Swapping side chains in a minibinder against adenylate kinase

The target is adenylate kinase from Streptomyces, possibly just one domain of it: MVAAAPRVVVIGASAGGRIARAARLAEHYRVPRLTAVDVLIRRQPLPAGGYVIDGAPQLLDRVARFGGPLPAPATADLVVHLRETGQDGTGDALRVIRYYEARGVLVGFRPDVPDAEIIVAIDAALRGRTEPDPSRWP

The starting minibinder is: MARRRRRRIVSVDVEPARVDGRLHRVVVIKFRSRDARGRIVTEYLVVIIEPDGVRRGWYNRRAHRRLLR

This is the structural model for those sequences.
């Protein structure tokens, strides 16, 4: 019925688009939405049942400056990159993007892709990452 | 089974494609993985978006080209 509750991080340059999409994904998977402040500053424990982290500028800044992933409990099943025209390669954001690309967990979407299609793609990516035999999909 | 044998995502694209002669929106996910011998292989997942549901498939690169007619 409902897919296993994922651990997702949403990144992107546009705060409005990032926040809206993070909220939509959290609603879809019925998991809490957390911010970079919740995780990095307030050190809230990550829910065991899954989550969506809004990768606010503070999250990107900390990862870029220290060159590391989120702490081990925050290691996501998928990192969703909301591409903005011409701005994703500025400053330290590119380092974060390349880091998650190298780890094979990054999915990027252009801003004109509807939310419903983004959700289809995210579901498929989560299943395709771990499914031993994809012919067994419904 | 294979806890560590996760496919790596290389790209995700949402694009138009022909499926049985009709234009659809499809999600194409390119993966990199290892086969049973440990060789690195490229795999594609193509998901066809339909009004009432989502169809799923698993295609190599050549099968992906067949969807585009």
């Amino acid at each position: 019925m409902v897919a296993a509750a994922p651990r997702v991080v949403v990144i992107g340059a546009s705060a409005g688009g990032r926040i809206a999409r993070a909220a939509r994904l959290a609603e879809h998977y019925r998991v809490p939405r957390l911010t970079a402040v919740d995780v990095l500053i307030r050190r809230q424990p990550l829910p065991a049942g899954g989550y969506v982290i809004d990768g606010a500028p503070q999250l990107l800044d900390r990862v870029a400056r220290f060159g590391g992933p989120l702490p081990a409990p925050a290691t996501a099943d998928l990192v969703v990159h909301l591409r903005e025209t011409g701005q994703d390669g500025t400053g330290d954001a590119l380092r974060v993007i390349r880091y998650y690309e190298a780890r094979g967990v990054l999915v990027g979407f252009r801003p004109d892709v509807p939310d419903a299609e983004i959700i289809v793609a995210i579901d498929a990516a989560l299943r395709g990452r771990t499914e031993p035999d994809p012919s067994r999909w419904p | 089974m294979a806890r560590r044998r996760r496919r790596r995502i290389v790209s995700v694209d949402v694009e138009p494609a022909r499926v049985d002669g009709r234009l659809h929106r499809v999600v194409v996910i390119k993966f990199r993985s290892r086969d049973a011998r440990g060789r690195i292989v490229t795999e594609y997942l193509v998901v066809i978006i339909e009004p009432d549901g989502v169809r799923r498939g698993w295609y190599n690169r050549r099968a992906h080209r067949r969807l585009l007619r």

Every structure and every effect on binding here is a computer prediction, with nothing measured.

1. As a result of Arg25Glu/Phe31Glu/Val47Ile/Trp58Lys, much predicted affinity is lost, and the variant has no reliable placement. In the parent, our best design so far, Arg25 forms a salt bridge with target Glu117, so a glutamate there probably meets repulsion. The binder also trades two rings for charges: Phe31, which lies against target Gly128 and Arg129, and Trp58, against Gly128 and Pro134. We cannot separate these effects.

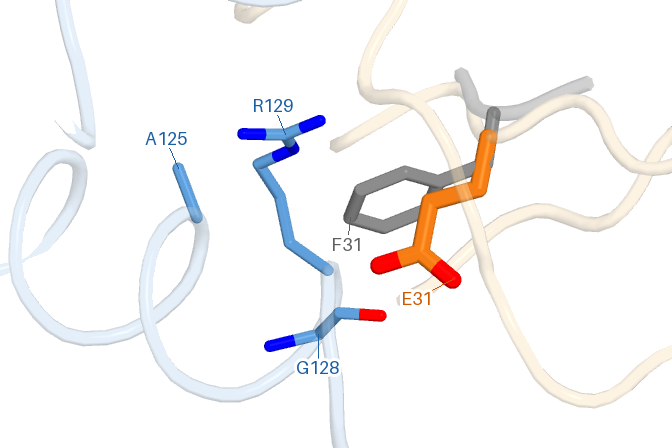
Phe31Glu, overlaid on the parent's pose near target Ala125, Gly128 and Arg129, with the old side chain gray, the new one orange and target residues blue. Dashes in these pictures mark polar contacts in a single prediction; the description keeps to bonds found in a majority of the models.

2. With Ile9Asn/Val14Tyr/Ile49Pro/Val54Ala, predicted affinity decreases sharply, again without a dependable pose. The parent's Ile9, on its first strand, hydrogen-bonds backbone to backbone with target Gly104 and rests on Val105, Val107 and Arg129. Asparagine suits that largely greasy spot poorly. Proline may also distort the third strand, where the binder's Ile49 covers target Glu117 and Val120.

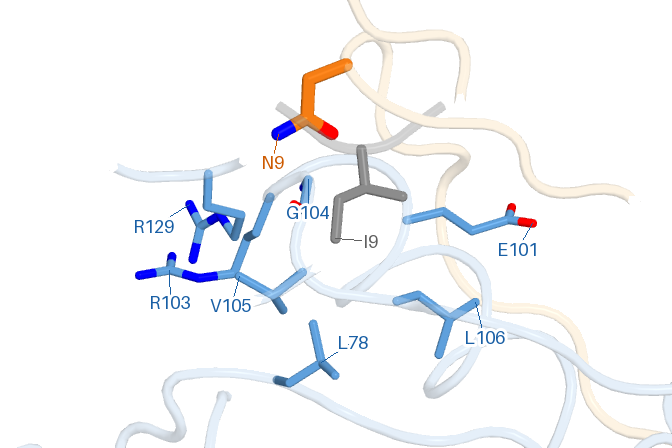
Ile9Asn, overlaid on the parent's pose near target Gly104, Val105 and Arg129.

3. It would seem that Arg6Phe/Arg7Glu/Ile9Lys/Phe31Tyr leaves predicted affinity far lower. No trustworthy pose emerges, so look at the parent. Its Arg7, in the loop before the first strand, hydrogen-bonds to the backbone of target Gly128, Arg129 and Glu131. Glutamate cannot donate hydrogen bonds as arginine's side chain does, and lysine puts a charge in Ile9's nonpolar seat. Either could contribute.

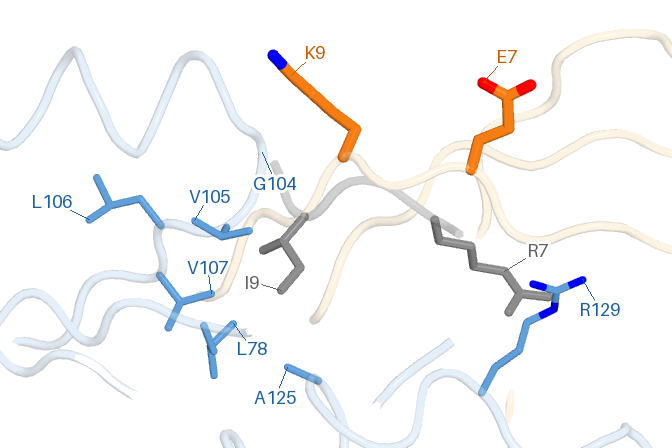
Ile9Lys and Arg7Glu, with target Gly104, Val107 and Arg129.

4. Note that His24Tyr leaves predicted affinity about as it is. Neither ring, on the binder's second strand, makes lasting contact with the target, which probably explains the indifference. We keep the parent.

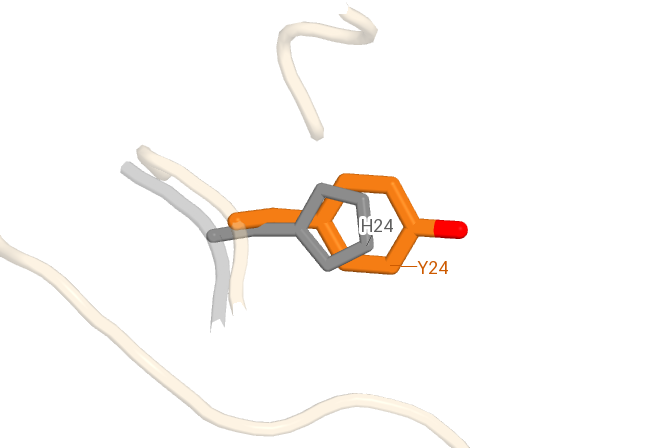
His24Tyr, with no target residue near enough to draw.

5. For Val12Ala in the binder, the computed verdict is steady. On the first strand, alanine still reaches target Val107 and Phe109, as valine does. The binder's Val14 loses touch with Phe109, while its Val27 picks up target Val120. A smaller side chain seems tolerable here, but the swap is not kept.

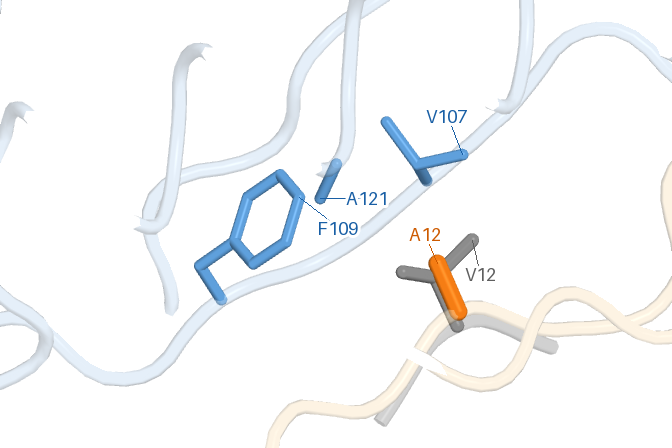
Val12Ala, with target Val107, Phe109 and Ala121.

6. As a result of Arg8Pro/Val12Leu/Phe31Arg/Leu45Val, predicted affinity is neither gained nor lost, although the binder shifts. Leu12 extends to target Ala121, and Arg31 exchanges the ring's packing for a hydrogen bond to the backbone of target Ala125. Meanwhile, Val45 falls short of target Ala124 and Trp137, Pro8 only grazes target Gly104, and the binder's Arg7 loses some hydrogen bonding. Gains and losses may cancel, and the parent stays.

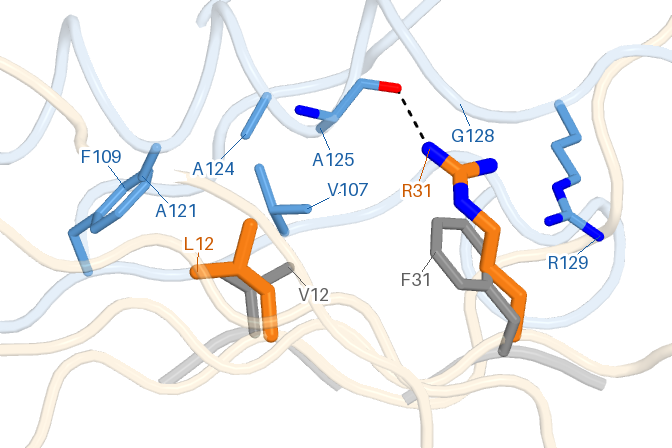
Val12Leu and Phe31Arg, with target Val107, Phe109, Ala121, Ala125 and Arg129.

7. With Val12Ala/Ile29Val/Glu50Asn/Trp58Tyr, predicted affinity holds. On the binder's second strand, Val29 still covers target Ala124 and Ala125. On the fourth, Tyr58 leaves target Gly128 and Pro134 for Ser135, and position 50 stays clear of the interface. These modest changes in size appear acceptable, but none is carried forward.

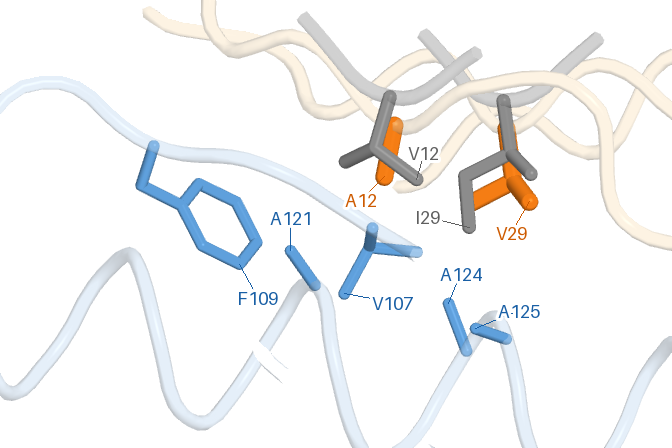
Val12Ala and Ile29Val, with target Val107, Phe109, Ala124 and Ala125.

8. It would seem that Arg7Val/Ile9Val/Arg25Glu/Phe31Lys leaves computed affinity much lower, with no convincing pose. Valine has no side-chain donors to replace those of the binder's Arg7, and Glu25 would again face the negative charge of target Glu117. Even the mild shortening of Ile9 cannot be cleared of blame in this company.

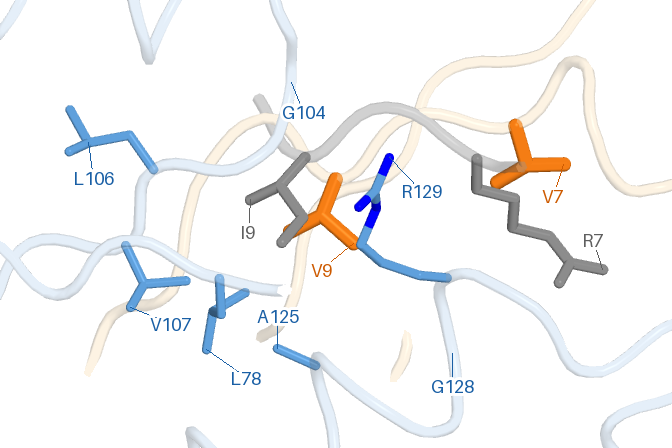
Ile9Val and Arg7Val, overlaid on the parent's pose near target Val107, Gly128 and Arg129.

9. Note that His24Arg/Ile29Val/Trp58Tyr/Asn60Ser leaves expected affinity essentially unchanged. Binder positions 24 and 60 stay off the target, and Val29 keeps its contact with target Ala124 and Ala125. Tyr58 now has no stable partner, but the binder's Arg55 gains a salt bridge with target Asp123, which perhaps compensates. We stay with the parent.

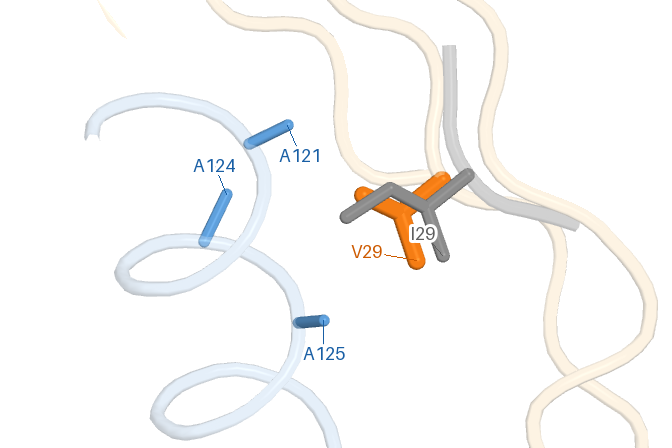
Ile29Val, with target Ala121, Ala124 and Ala125.

10. For Phe31Gln in the binder, the computed verdict is worse. Here we can pin the effect on one swap. The second-strand ring lies against target Gly128 and Arg129, whereas glutamine merely brushes them and Ala125. Glycine leaves the backbone exposed, and a flat ring can cover it well. Glutamine apparently loses that packing without finding a hydrogen bond, as arginine did in variant 6.

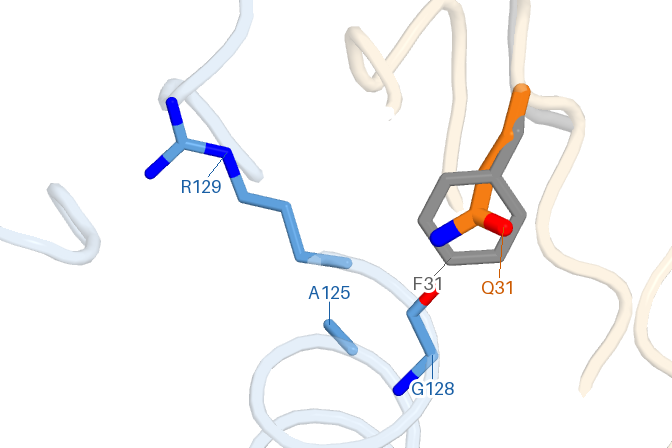
Phe31Gln, with target Ala125, Gly128 and Arg129.

11. As a result of Val54Leu, predicted affinity is neither gained nor lost. Neither side chain, on the binder's fourth strand, settles against the target, so the extra carbon seems to buy nothing. The parent is unchanged.

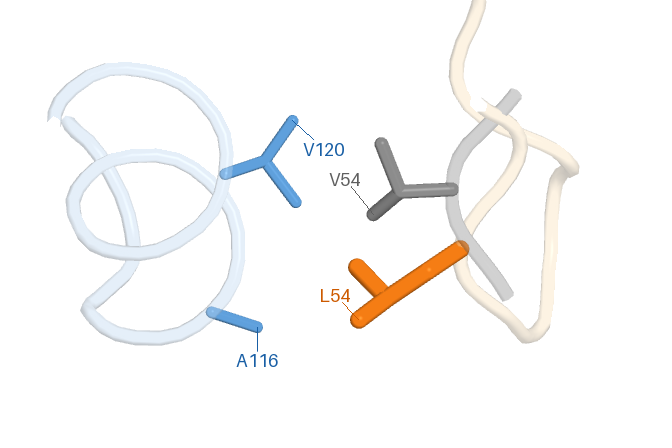
Val54Leu, with the parent overlaid on the new pose near target Ala116 and Val120.

12. With Arg6Tyr/Arg8Glu/Val27Phe/Arg56Asn, predicted affinity decreases greatly. The binder's Val27 sits on target Ala121, and phenylalanine there also reaches Phe109 and Glu117. But the binder's Val12 and Val14 both lose Phe109, and Val14 loses Val113, so the ring may be crowding out its neighbors. Tyr6 also lets go of target Arg129, and Asn56 hardly reaches target Trp137, so we cannot single out the ring.

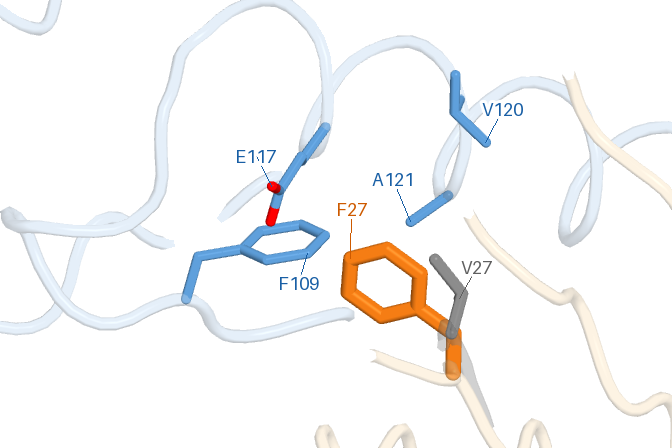
Val27Phe, with target Phe109, Glu117, Val120 and Ala121.

13. It would seem that Arg6Asp/Arg7Glu/Ile9Trp/Trp58Ala leaves predicted affinity far lower, and the pose uncertain. The binder again gives up Arg7's side-chain hydrogen bonds. Tryptophan may be too bulky for Ile9's place beside target Val107, while alanine is probably too small to cover target Gly128 and Pro134 from position 58.

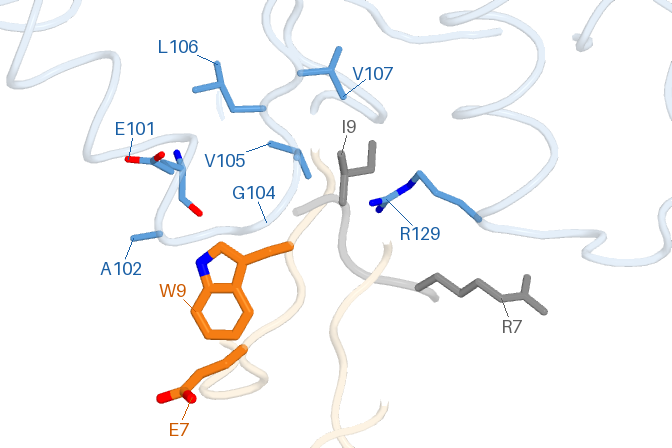
Ile9Trp and Arg7Glu, with target Gly104, Val105, Val107 and Arg129.

14. Note that Arg7Phe/Ile9Val/Arg25Met/Ile29Val severely weakens predicted affinity, leaving no credible pose. The binder has tolerated Val29 before, so suspicion falls on the other swaps. Methionine cannot form a salt bridge with target Glu117, phenylalanine lacks arginine's donors, and valine offers less packing surface than Ile9.

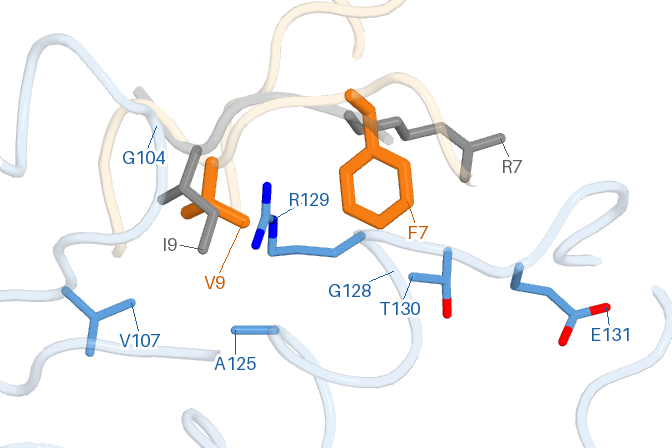
Arg7Phe and Ile9Val, overlaid on the parent's pose near target Val107, Gly128, Arg129 and Glu131.

15. For Arg3Pro/Arg6Glu/Arg8Lys/Val12Leu in the binder, the computed verdict is improved, and this variant becomes the parent. The binder's Arg6 sits near the target's own Arg7 and Arg129, so glutamate plausibly relieves repulsion, though it only skims Arg129. Leu12 keeps target Val107 and Phe109 and adds Ala121. Lys8 still meets target Gly104, and Pro3 stays off the target. The binder's Trp58 gains target Trp137, while its Val14 loses Val113 and Glu117. No single swap can claim the credit.

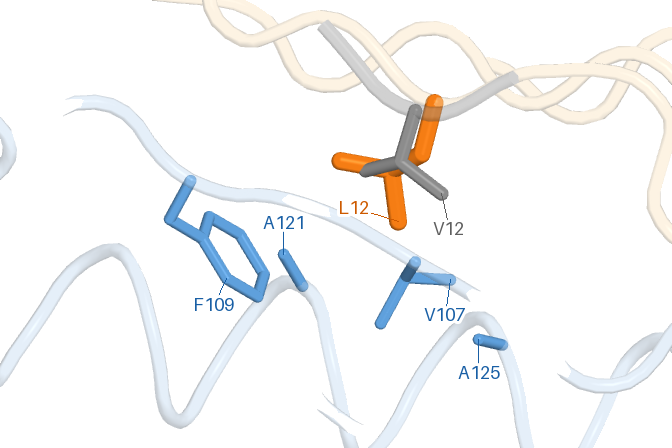
Val12Leu, with target Val107, Phe109, Ala121 and Ala125.

16. As a result of Arg56Thr, predicted affinity is gained, and we keep the swap. In the parent, this fourth-strand arginine makes only glancing contact with target Met1, Asp123 and Pro138. Threonine settles against target Arg127, the binder's Glu6 closes in on Arg129, and its Val14 recovers Val113 and Glu117. A short, uncharged residue that favors strands probably suits Arg127 better than another positive charge. Asparagine at this position, in variant 12, came with too many other swaps to judge.

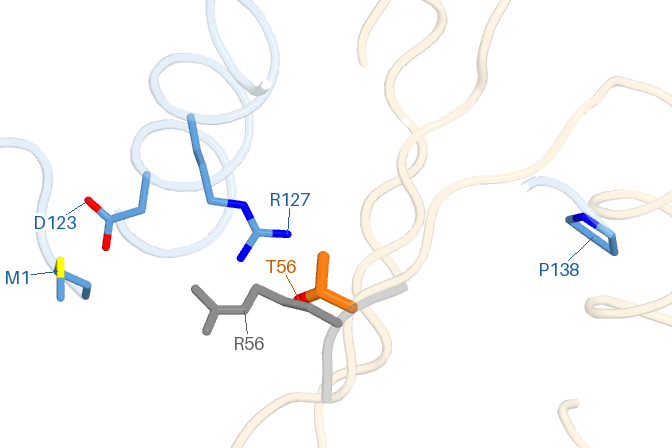
Arg56Thr, with target Met1, Asp123, Arg127 and Pro138.

The best design overall carries Arg3Pro/Arg6Glu/Arg8Lys/Val12Leu/Arg56Thr, and is predicted to bind far better than the starting one: MAPRRERKIVSLDVEPARVDGRLHRVVVIKFRSRDARGRIVTEYLVVIIEPDGVRTGWYNRRAHRRLLR

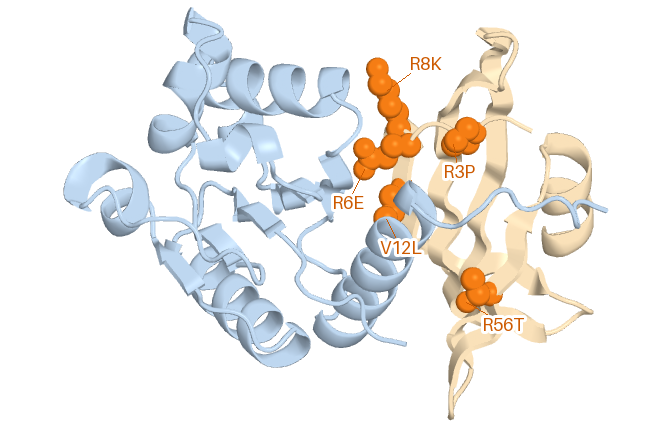
The whole final complex, with the target pale blue, the binder pale orange and the side chains changed from the start as orange spheres.

So what does this target want? The predictions favor a sheet of aliphatic side chains. Binder Ile9, Leu12 and Val14 line the target strand bearing Val107 and Phe109, while Val27, Ile29, Leu45 and Ile49 cover the helix from Glu117 to Ala125. Slight trimming is tolerated at binder positions 12 and 29. Rings suit the end of that helix, with the binder's Phe31 and Trp58 over target Gly128, though Arg31 and Tyr58 are each tolerated in combination.

Around this core, the predictions favor keeping the binder's Arg7 for hydrogen bonds to the target backbone, and its Arg25 opposite Glu117. They also favor Glu6, which forms a salt bridge with target Arg129 in the final model, and a small, neutral Thr56 beside target Arg127.

They argue against glutamine at binder position 31 and, less certainly, a bulky ring at 27. Every variant that replaces Arg7, Ile9 or Arg25 fares far worse, although none of these is ever changed alone. Swaps that stay off the target, like His24Tyr and Val54Leu, bring no predicted benefit.